# Side-chain edits in a minibinder against a nitrite reductase small subunit

The target was the nitrite reductase (NAD(P)H) small subunit from Verrucomicrobiota.

Target sequence: MKKVAQTPFNKICEMNDIPHNAGVCALVDGKQIALFRIGDENELYAISNYDPFSKANVISRGIVGTMGEIPKVASPIYKQQFNLTNGQCIDNPKVSIPTYPIREQGGVVYVSAIENC

Starting binder sequence: QSPLDKLKEKMDKEIDELVKEFGVSEKFKNVMKNQLKPGFKELEELKDELSDEDYKKIYEKYKKQLKANSKIQSKIEKNNQ

The predicted pose of the binder on its target:
């Protein structure tokens, strides 16, 4: 059991470096993480870039959208949709991909490569 | 030489130029190369249905995406040195 475990955050970029309503791919501590900046409130999401259906690292190239109030991304290959808040495949809830902690402070984006629980 | 083969060559050159411009690692260079492969496979399936203008639009789209990724990755790698 780790004493005083802090989630390590990596400084990534400025908020505006991430295209609005689109994704980018970053390699953070050896993990490919797709980053999204969405909506008028600049909501930030970090999710695995690996699409388990196509077995390719392409989620960052996906098309963002919403289902009601749920932000989502559709993979470019087989169009499987993932809930950006929790990584769950919408049409196949038994499949999920990791999400990662992401924060903004002073216009700067930070991401941890330790996935959310 | 097919239009798809020309696109693949242009994208390989673009990736080399971005690595030089932004100074990203060889590991990230491979990330970029591997990210495009499924797209090329999709385009192979469309083959004769795409115009020269379609290929130009695809090139510009991929170029823009790779440049954004390279700029961000350069910052990550410099911050973590």
């Amino acid at each position: 059991m780790k004493k005083v475990a802090q989630t390590p955050f990596n400084k990534i970029c400025e908020m505006n470096d991430i295209p609005h309503n689109a994704g980018v791919c970053a390699l953070v501590d050896g993990k490919q993480i797709a980053l999204f900046r969405i909506g008028d409130e600049n909501e930030l999401y970090a999710i695995s870039n690996y699409d388990p259906f196509s077995k390719a690292n392409v989620i960052s190239r996906g098309i963002v959208g919403t289902m009601g109030e749920i932000p989502k991304v559709a993979s470019p290959i087989y169009k499987q949709q993932f809930n950006l808040t929790n990584g769950q495949c919408i049409d196949n809830p038994k499949v999920s991909i990791p999400t990662y902690p992401i924060r903004e402070q002073g216009g700067v984006v930070y991401v941890s490569a330790i996935e959310n629980c | 030489q097919s239009p798809l083969d020309k696109l693949k060559e242009k994208m390989d050159k673009e990736i080399d130029e971005l690595v030089k411009e932004f100074g990203v690692s060889e590991k990230f260079k491979n990330v970029m190369k591997n990210q495009l492969k499924p797209g090329f496979k999709e385009l192979e399936e469309l083959k004769d249905e795409l115009s020269d203008e379609d290929y130009k639009k695809i090139y510009e789209k991929y170029k823009k995406q790779l440049k954004a990724n390279s700029k961000i990755q350069s910052k990550i790698e410099k911050n973590n040195q």

All structures and binding outcomes described here were computed predictions, not measurements.

## 1. V31→E

The edit V31→E, in binder helix 2, ranked far lower than the starting design, which remained the baseline. Valine had packed against target Q32. Glutamate kept that contact and added a hydrogen bond to it, but binder Q35 also bonded to Q32 and left target S60 and R61, while binder I72 lost target I18. The cost of partly burying a charge may have outweighed the new hydrogen bonds.

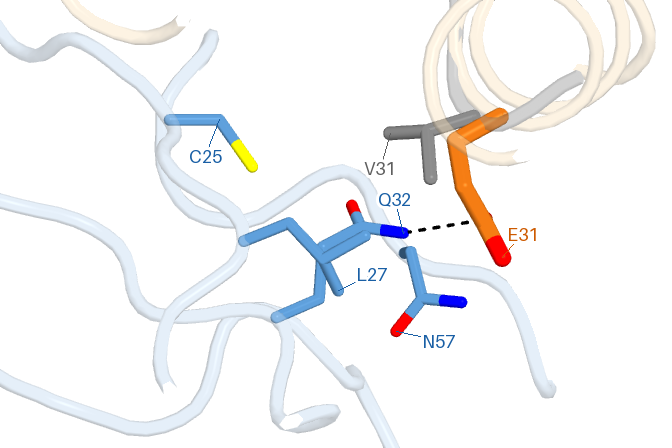
V31→E is shown with the old side chain in gray, the new one in orange, and target C25, L27, Q32 and N57 in blue. Here and below, any dashes link polar atoms that lie close in one sampled model; a bond that most other predictions lack is treated as absent in the text.

## 2. I72→P

In binder helix 3, I72→P came out far behind in the prediction and was discarded. Isoleucine had nestled among target C13, D17, I18 and V24, whereas the proline variant could not be placed reliably on the target. Proline lacks the backbone hydrogen-bond donor that a helix needs, so it probably distorted helix 3 as well as removing nonpolar packing.

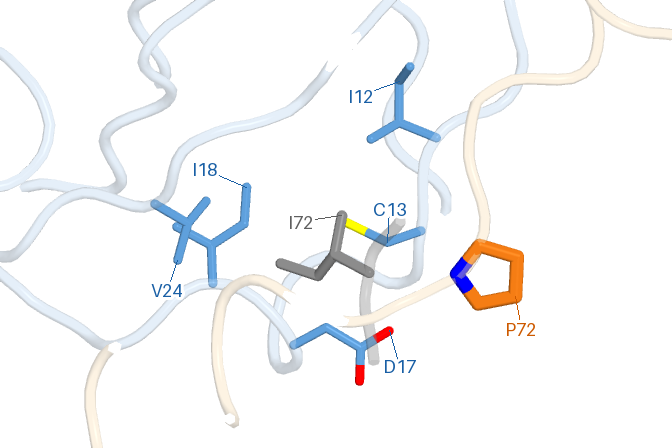
I72→P is superimposed on the baseline pose, beside target I12, C13, D17, I18 and V24.

## 3. I76→E

One turn further along helix 3, I76→E was expected to hurt binding severely and was not kept. Isoleucine had rested against target I12. With glutamate, this packing gave way to a hydrogen bond between the two backbones, and binder V31 gained contact with target L27. Neither apparently made up for placing a carboxylate against a hydrophobic side chain.

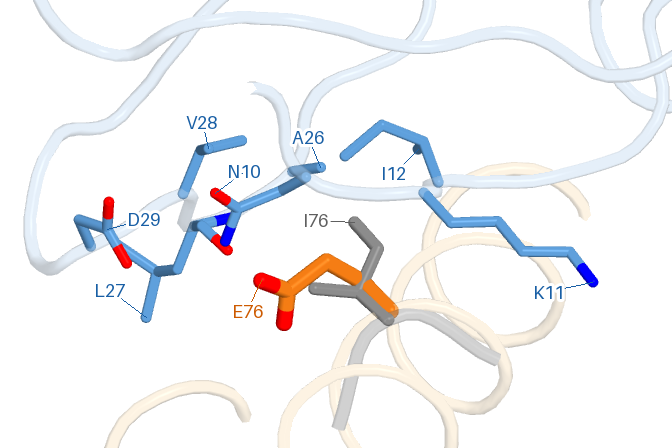
I76→E appears with nearby target residues, including K11, I12, A26 and V28.

## 4. N34→D

The helix 2 edit N34→D left the ranking about the same, and the baseline stood. Neither asparagine nor aspartate made a lasting contact with the target, which probably explains why a negative charge was tolerated here.

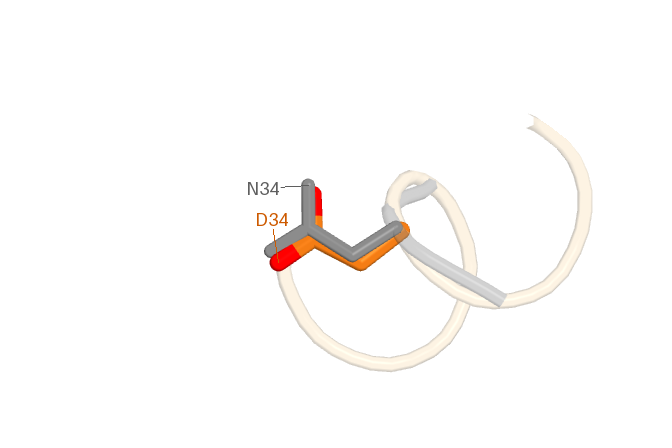
N34→D is shown with no target residue near enough to draw.

## 5. Q35→I

With Q35→I in helix 2, the design ranked lower and was set aside. Glutamine had hydrogen-bonded to target S60 and leaned on target R61. Isoleucine, unable to form that bond, packed against target C25 and R61. Binder N69 meanwhile lost its packing against C25, and binder I76 reached target A26. The branched side chain may have crowded its neighbors, although the contacts did not establish a cause.

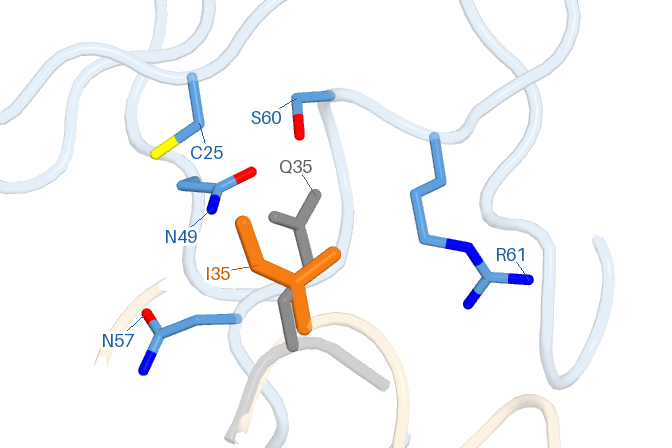
Q35→I is drawn among target C25, N49, N57, S60 and R61.

## 6. Q35→W

At the same position, Q35→W came out level with the baseline and was not adopted. Tryptophan stayed against target R61 but made no hydrogen bond to target S60. That bond therefore seemed dispensable, and its loss alone could not account for the isoleucine result. An aromatic ring can lie favorably against arginine, which may have compensated.

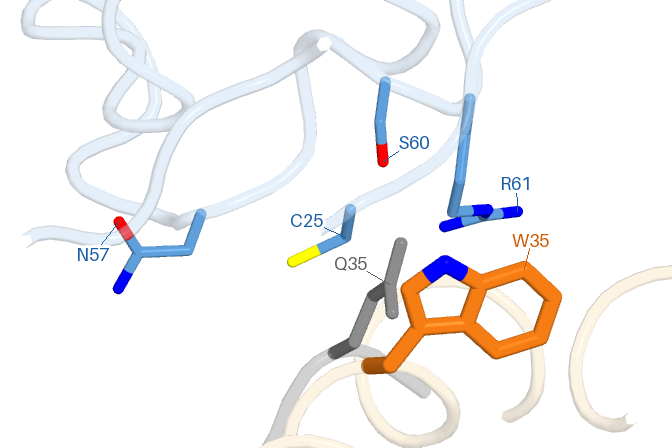
Q35→W is shown beside target C25, N57, S60 and R61.

## 7. Y62→H

The edit Y62→H in helix 3 made no appreciable difference to the prediction, so tyrosine stayed. Both rings only grazed target R61. Elsewhere, binder Q35 gained a backbone hydrogen bond with R61, binder E42 formed a salt bridge with target K79, and binder A68 met target P19. Added contacts thus did not guarantee a higher rank.

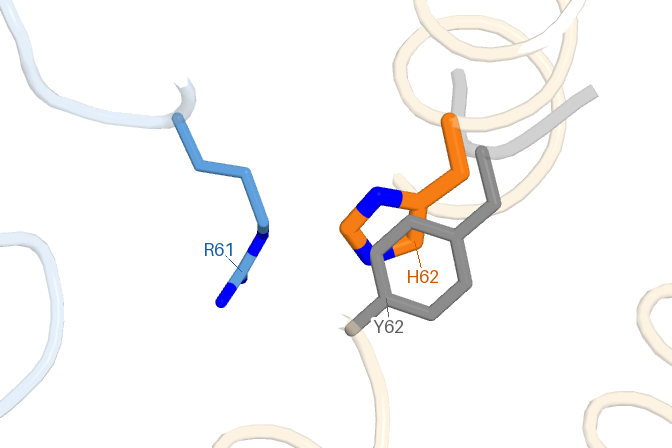
Y62→H appears next to target R61.

## 8. G39→L

In helix 2, G39→L came out ahead in the prediction and became the new baseline. Glycine had scarcely reached target R61, whereas leucine packed against it. Other binder residues also engaged this arginine: E42 through a salt bridge, and Y62 through packing and a hydrogen bond. Leucine plausibly filled empty space along the nonpolar stem of the arginine. It also favors a helix much more than glycine does, which may have steadied this segment.

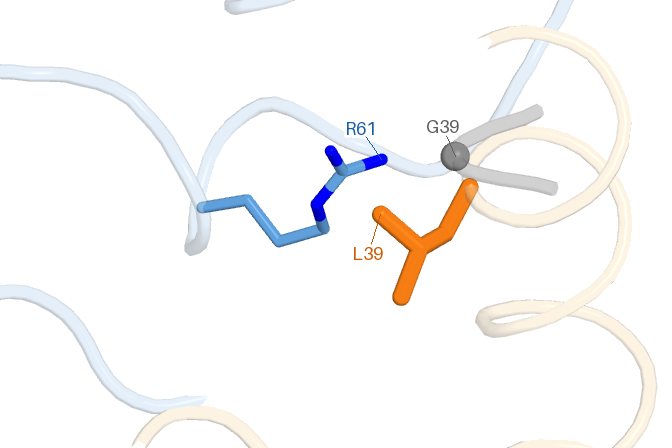
G39→L is drawn with target R61.

## 9. Q35→I

Repeated on the baseline carrying L39, Q35→I ranked about the same and was not retained. As before, isoleucine traded the hydrogen bond to target S60 for packing against target C25 and R61, and binder N69 lost its packing against C25. Similar contact changes had accompanied a lower rank in trial 5, suggesting that L39, one turn away, made the design less sensitive to position 35.

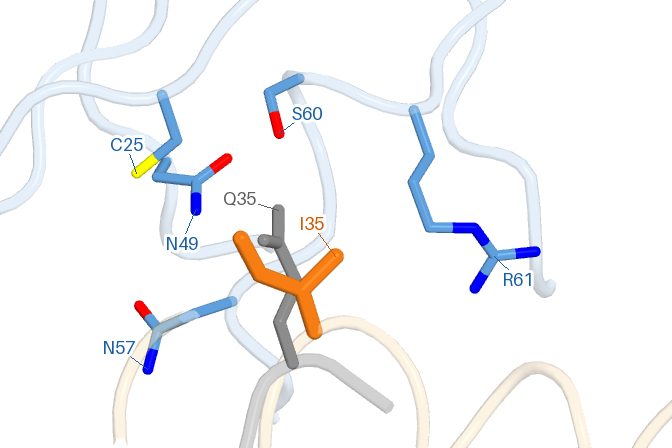
Q35→I is shown with target C25, N49, N57, S60 and R61.

## 10. N69→D

The helix 3 edit N69→D ranked higher and was carried forward with L39 as the baseline. Aspartate preserved the packing of asparagine against target V24 and C25, along with its hydrogen bond to the C25 backbone, and added a salt bridge to target R61. Around it, binder L39 reached target P76 and binder Q65 settled against R61, while binder E42 and Y62 gave up their interactions with that arginine. The likely advantage was a complementary charge delivered with almost no change in shape. Unlike the glutamates at binder positions 31 and 76, this carboxylate had a positive partner.

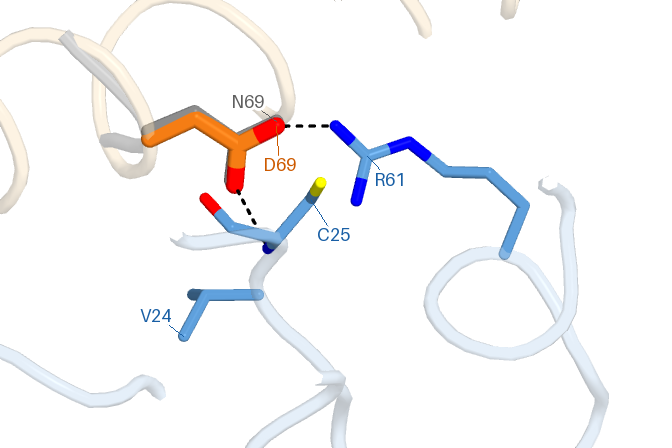
N69→D appears alongside target V24, C25 and R61.

## 11. E42→D

Shortening a helix 2 side chain by E42→D was expected neither to help nor to hurt, and the baseline was kept. Both acids lay against target I77, so this contact apparently did not require the longer reach of glutamate.

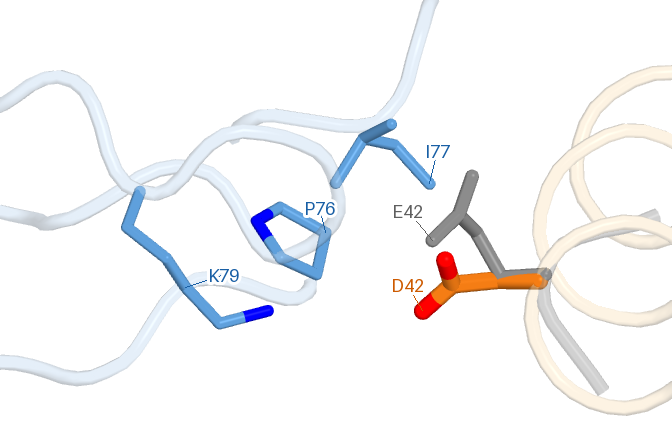
E42→D is drawn near target P76, I77 and K79.

## 12. Q73→L

The design with Q73→L in helix 3 fell behind in the prediction and was dropped. Glutamine had packed against target L27 and hydrogen-bonded to its backbone, whereas leucine only brushed that residue. Binder E42 also lost target I77 and binder I72 lost target I18, although binder K75 gained packing against target D17. The backbone of this target strand probably needed a polar partner, which leucine could not supply.

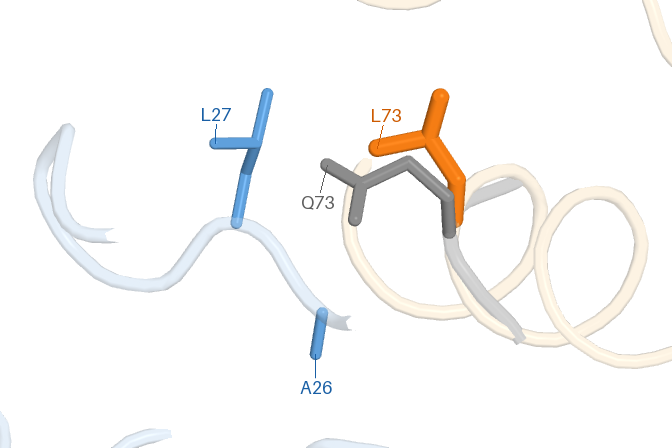
Q73→L is shown beside target A26 and L27.

## 13. K27→I

The helix 2 edit K27→I ranked on a par with the baseline and was not taken up. Lysine and isoleucine each rested on target L27. The hydrocarbon part of lysine seemed sufficient for this contact, with little role for its charge.

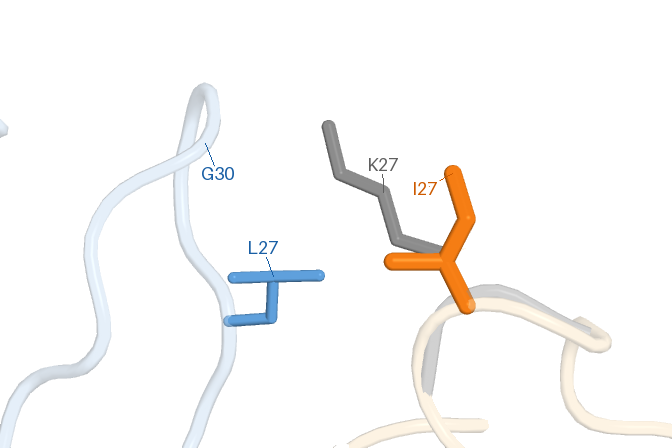
K27→I appears with target L27 and G30.

## 14. E45→K

Reversing a charge in helix 2 with E45→K left the prediction essentially unchanged, and glutamate stayed. Neither side chain engaged the target consistently, so the position probably lay outside the working interface.

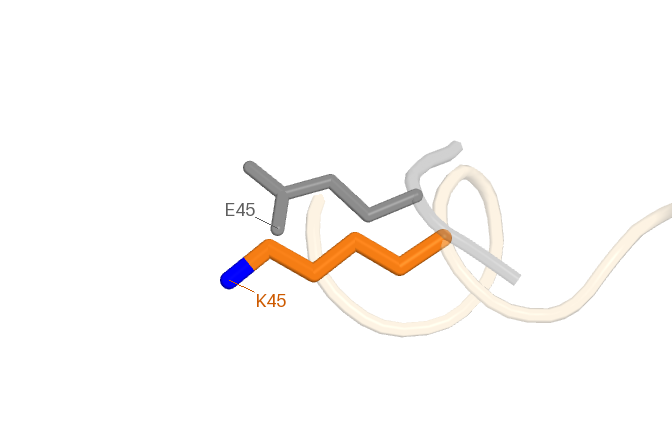
E45→K is drawn without target residues, none being close enough.

## 15. N79→D

Near the end of helix 3, N79→D came out about even and was not carried forward. Asparagine had packed against target K11, while aspartate made only glancing contact and formed no salt bridge. In contrast to binder D69, an acid that was merely near a basic residue brought no predicted benefit.

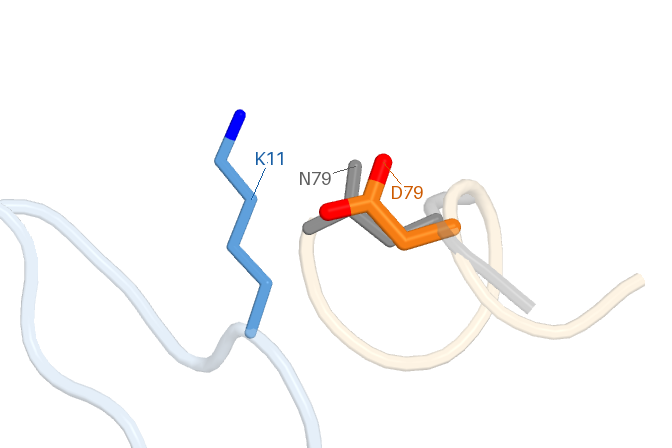
N79→D is shown next to target K11.

## 16. K75→Q

The edit K75→Q in helix 3 ranked much like the baseline, which was retained. Glutamine kept the packing against target C13 and replaced the salt bridge to target D17 with a hydrogen bond. A neutral polar partner appeared adequate, perhaps because binder K71 also offered D17 a positive charge.

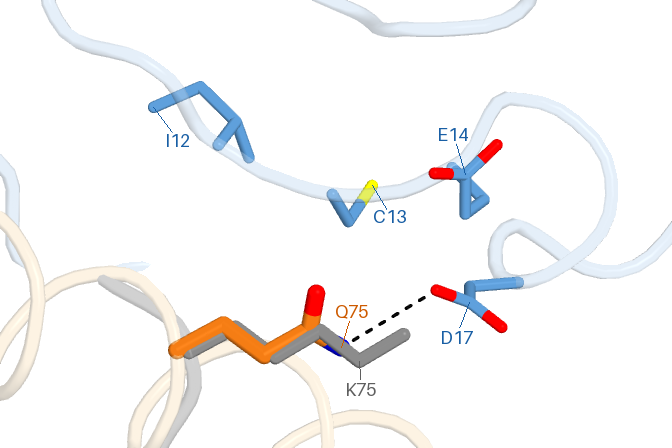
K75→Q is drawn with target I12, C13, E14 and D17.

## 17. I72→M

With I72→M in helix 3, the predicted standing held steady, and isoleucine was kept. Methionine still touched target C13 and V24, but exchanged target D17 and I18 for I12, A26 and L35. This largely hydrophobic patch seemed able to accept different nonpolar shapes, consistent with the proline result having arisen in part from the backbone.

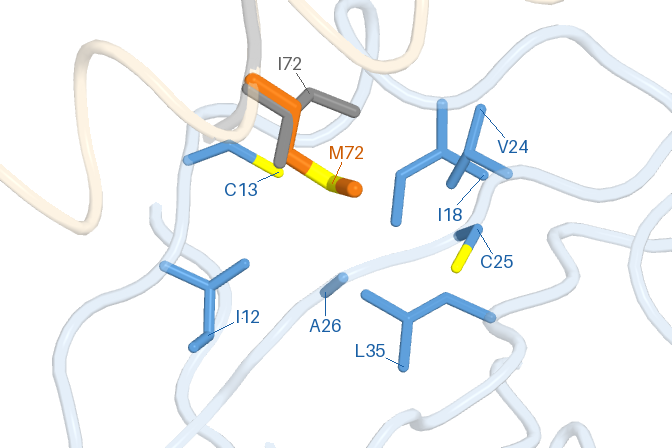
I72→M appears among target I12, C13, I18, V24, C25, A26 and L35.

## 18. F28→W

Enlarging a helix 2 ring by F28→W produced no real shift in rank, and the baseline stood. Phenylalanine had packed against target L27, and tryptophan extended this contact to target C25 and A26. However, binder P38, A68 and I72 lost their contacts with target V58, P19 and I18, respectively. The local gains and more distant losses may have offset each other.

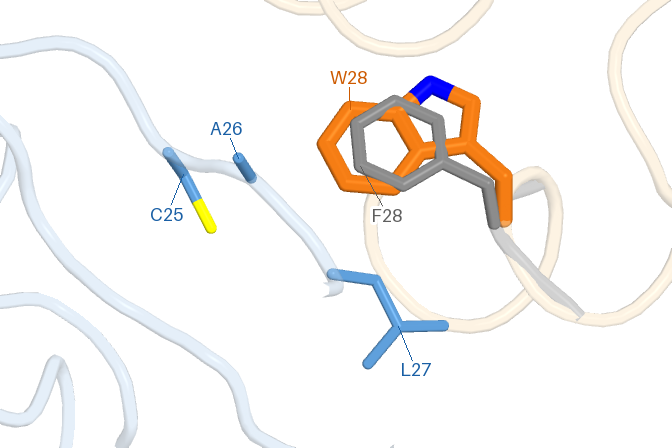
F28→W is shown beside target C25, A26 and L27.

## 19. F28→M

At the same site, F28→M finished roughly level with the baseline and was not adopted. Methionine only skimmed target C25 and L27, where phenylalanine had packed against L27. Together with the tryptophan result, this suggested that neither an aromatic ring nor close packing was essential here.

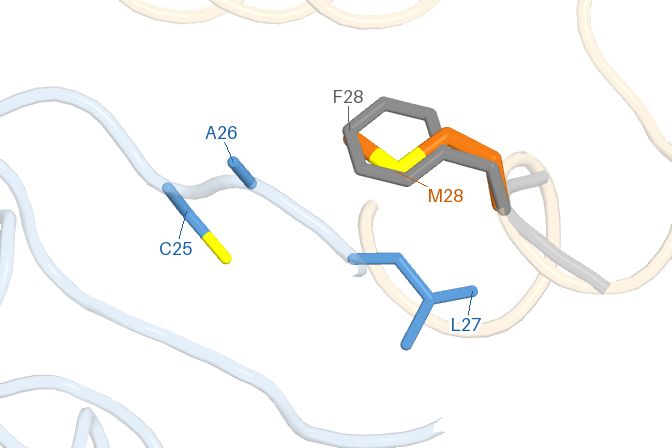
F28→M is drawn with target C25, A26 and L27.

## Best design and target preferences

The best design combined G39→L and N69→D. It ranked far higher than the starting design, and its interface was predicted with confidence.

Final binder sequence: QSPLDKLKEKMDKEIDELVKEFGVSEKFKNVMKNQLKPLFKELEELKDELSDEDYKKIYEKYKKQLKADSKIQSKIEKNNQ

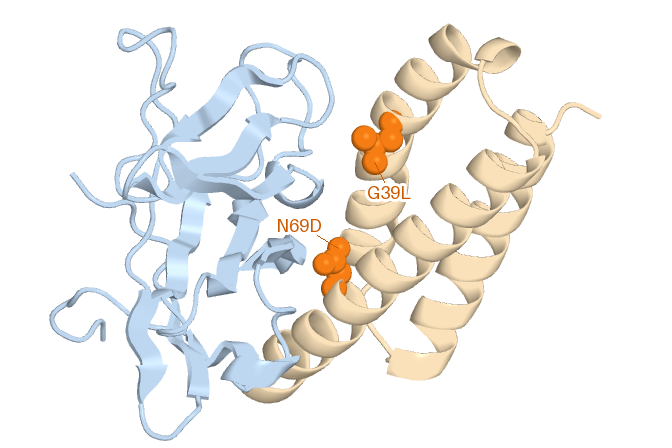
The whole final complex is shown with the target in pale blue, the binder in pale orange, and the side chains from G39→L and N69→D as orange spheres.

The predictions favored a binder that engaged target R61 through both packing and charge: leucine at binder position 39, and aspartate at position 69, which also bonded to the backbone of target C25. They further favored nonpolar side chains at binder position 31 against target Q32, at position 76 against target I12, and at position 72 against target C13 and V24, where isoleucine and methionine served about equally. At binder position 73, they preferred glutamine, which could hydrogen-bond to the backbone of target L27.

Binder positions 27, 28, 34, 42, 45, 62, 75 and 79 tolerated the edits tried without benefiting from them, and isoleucine at position 35 was tolerated only once L39 was present. The changes to avoid, according to the predictions, were glutamate at the nonpolar positions 31 and 76, proline within the helix at position 72, and leucine in place of the polar side chain at position 73.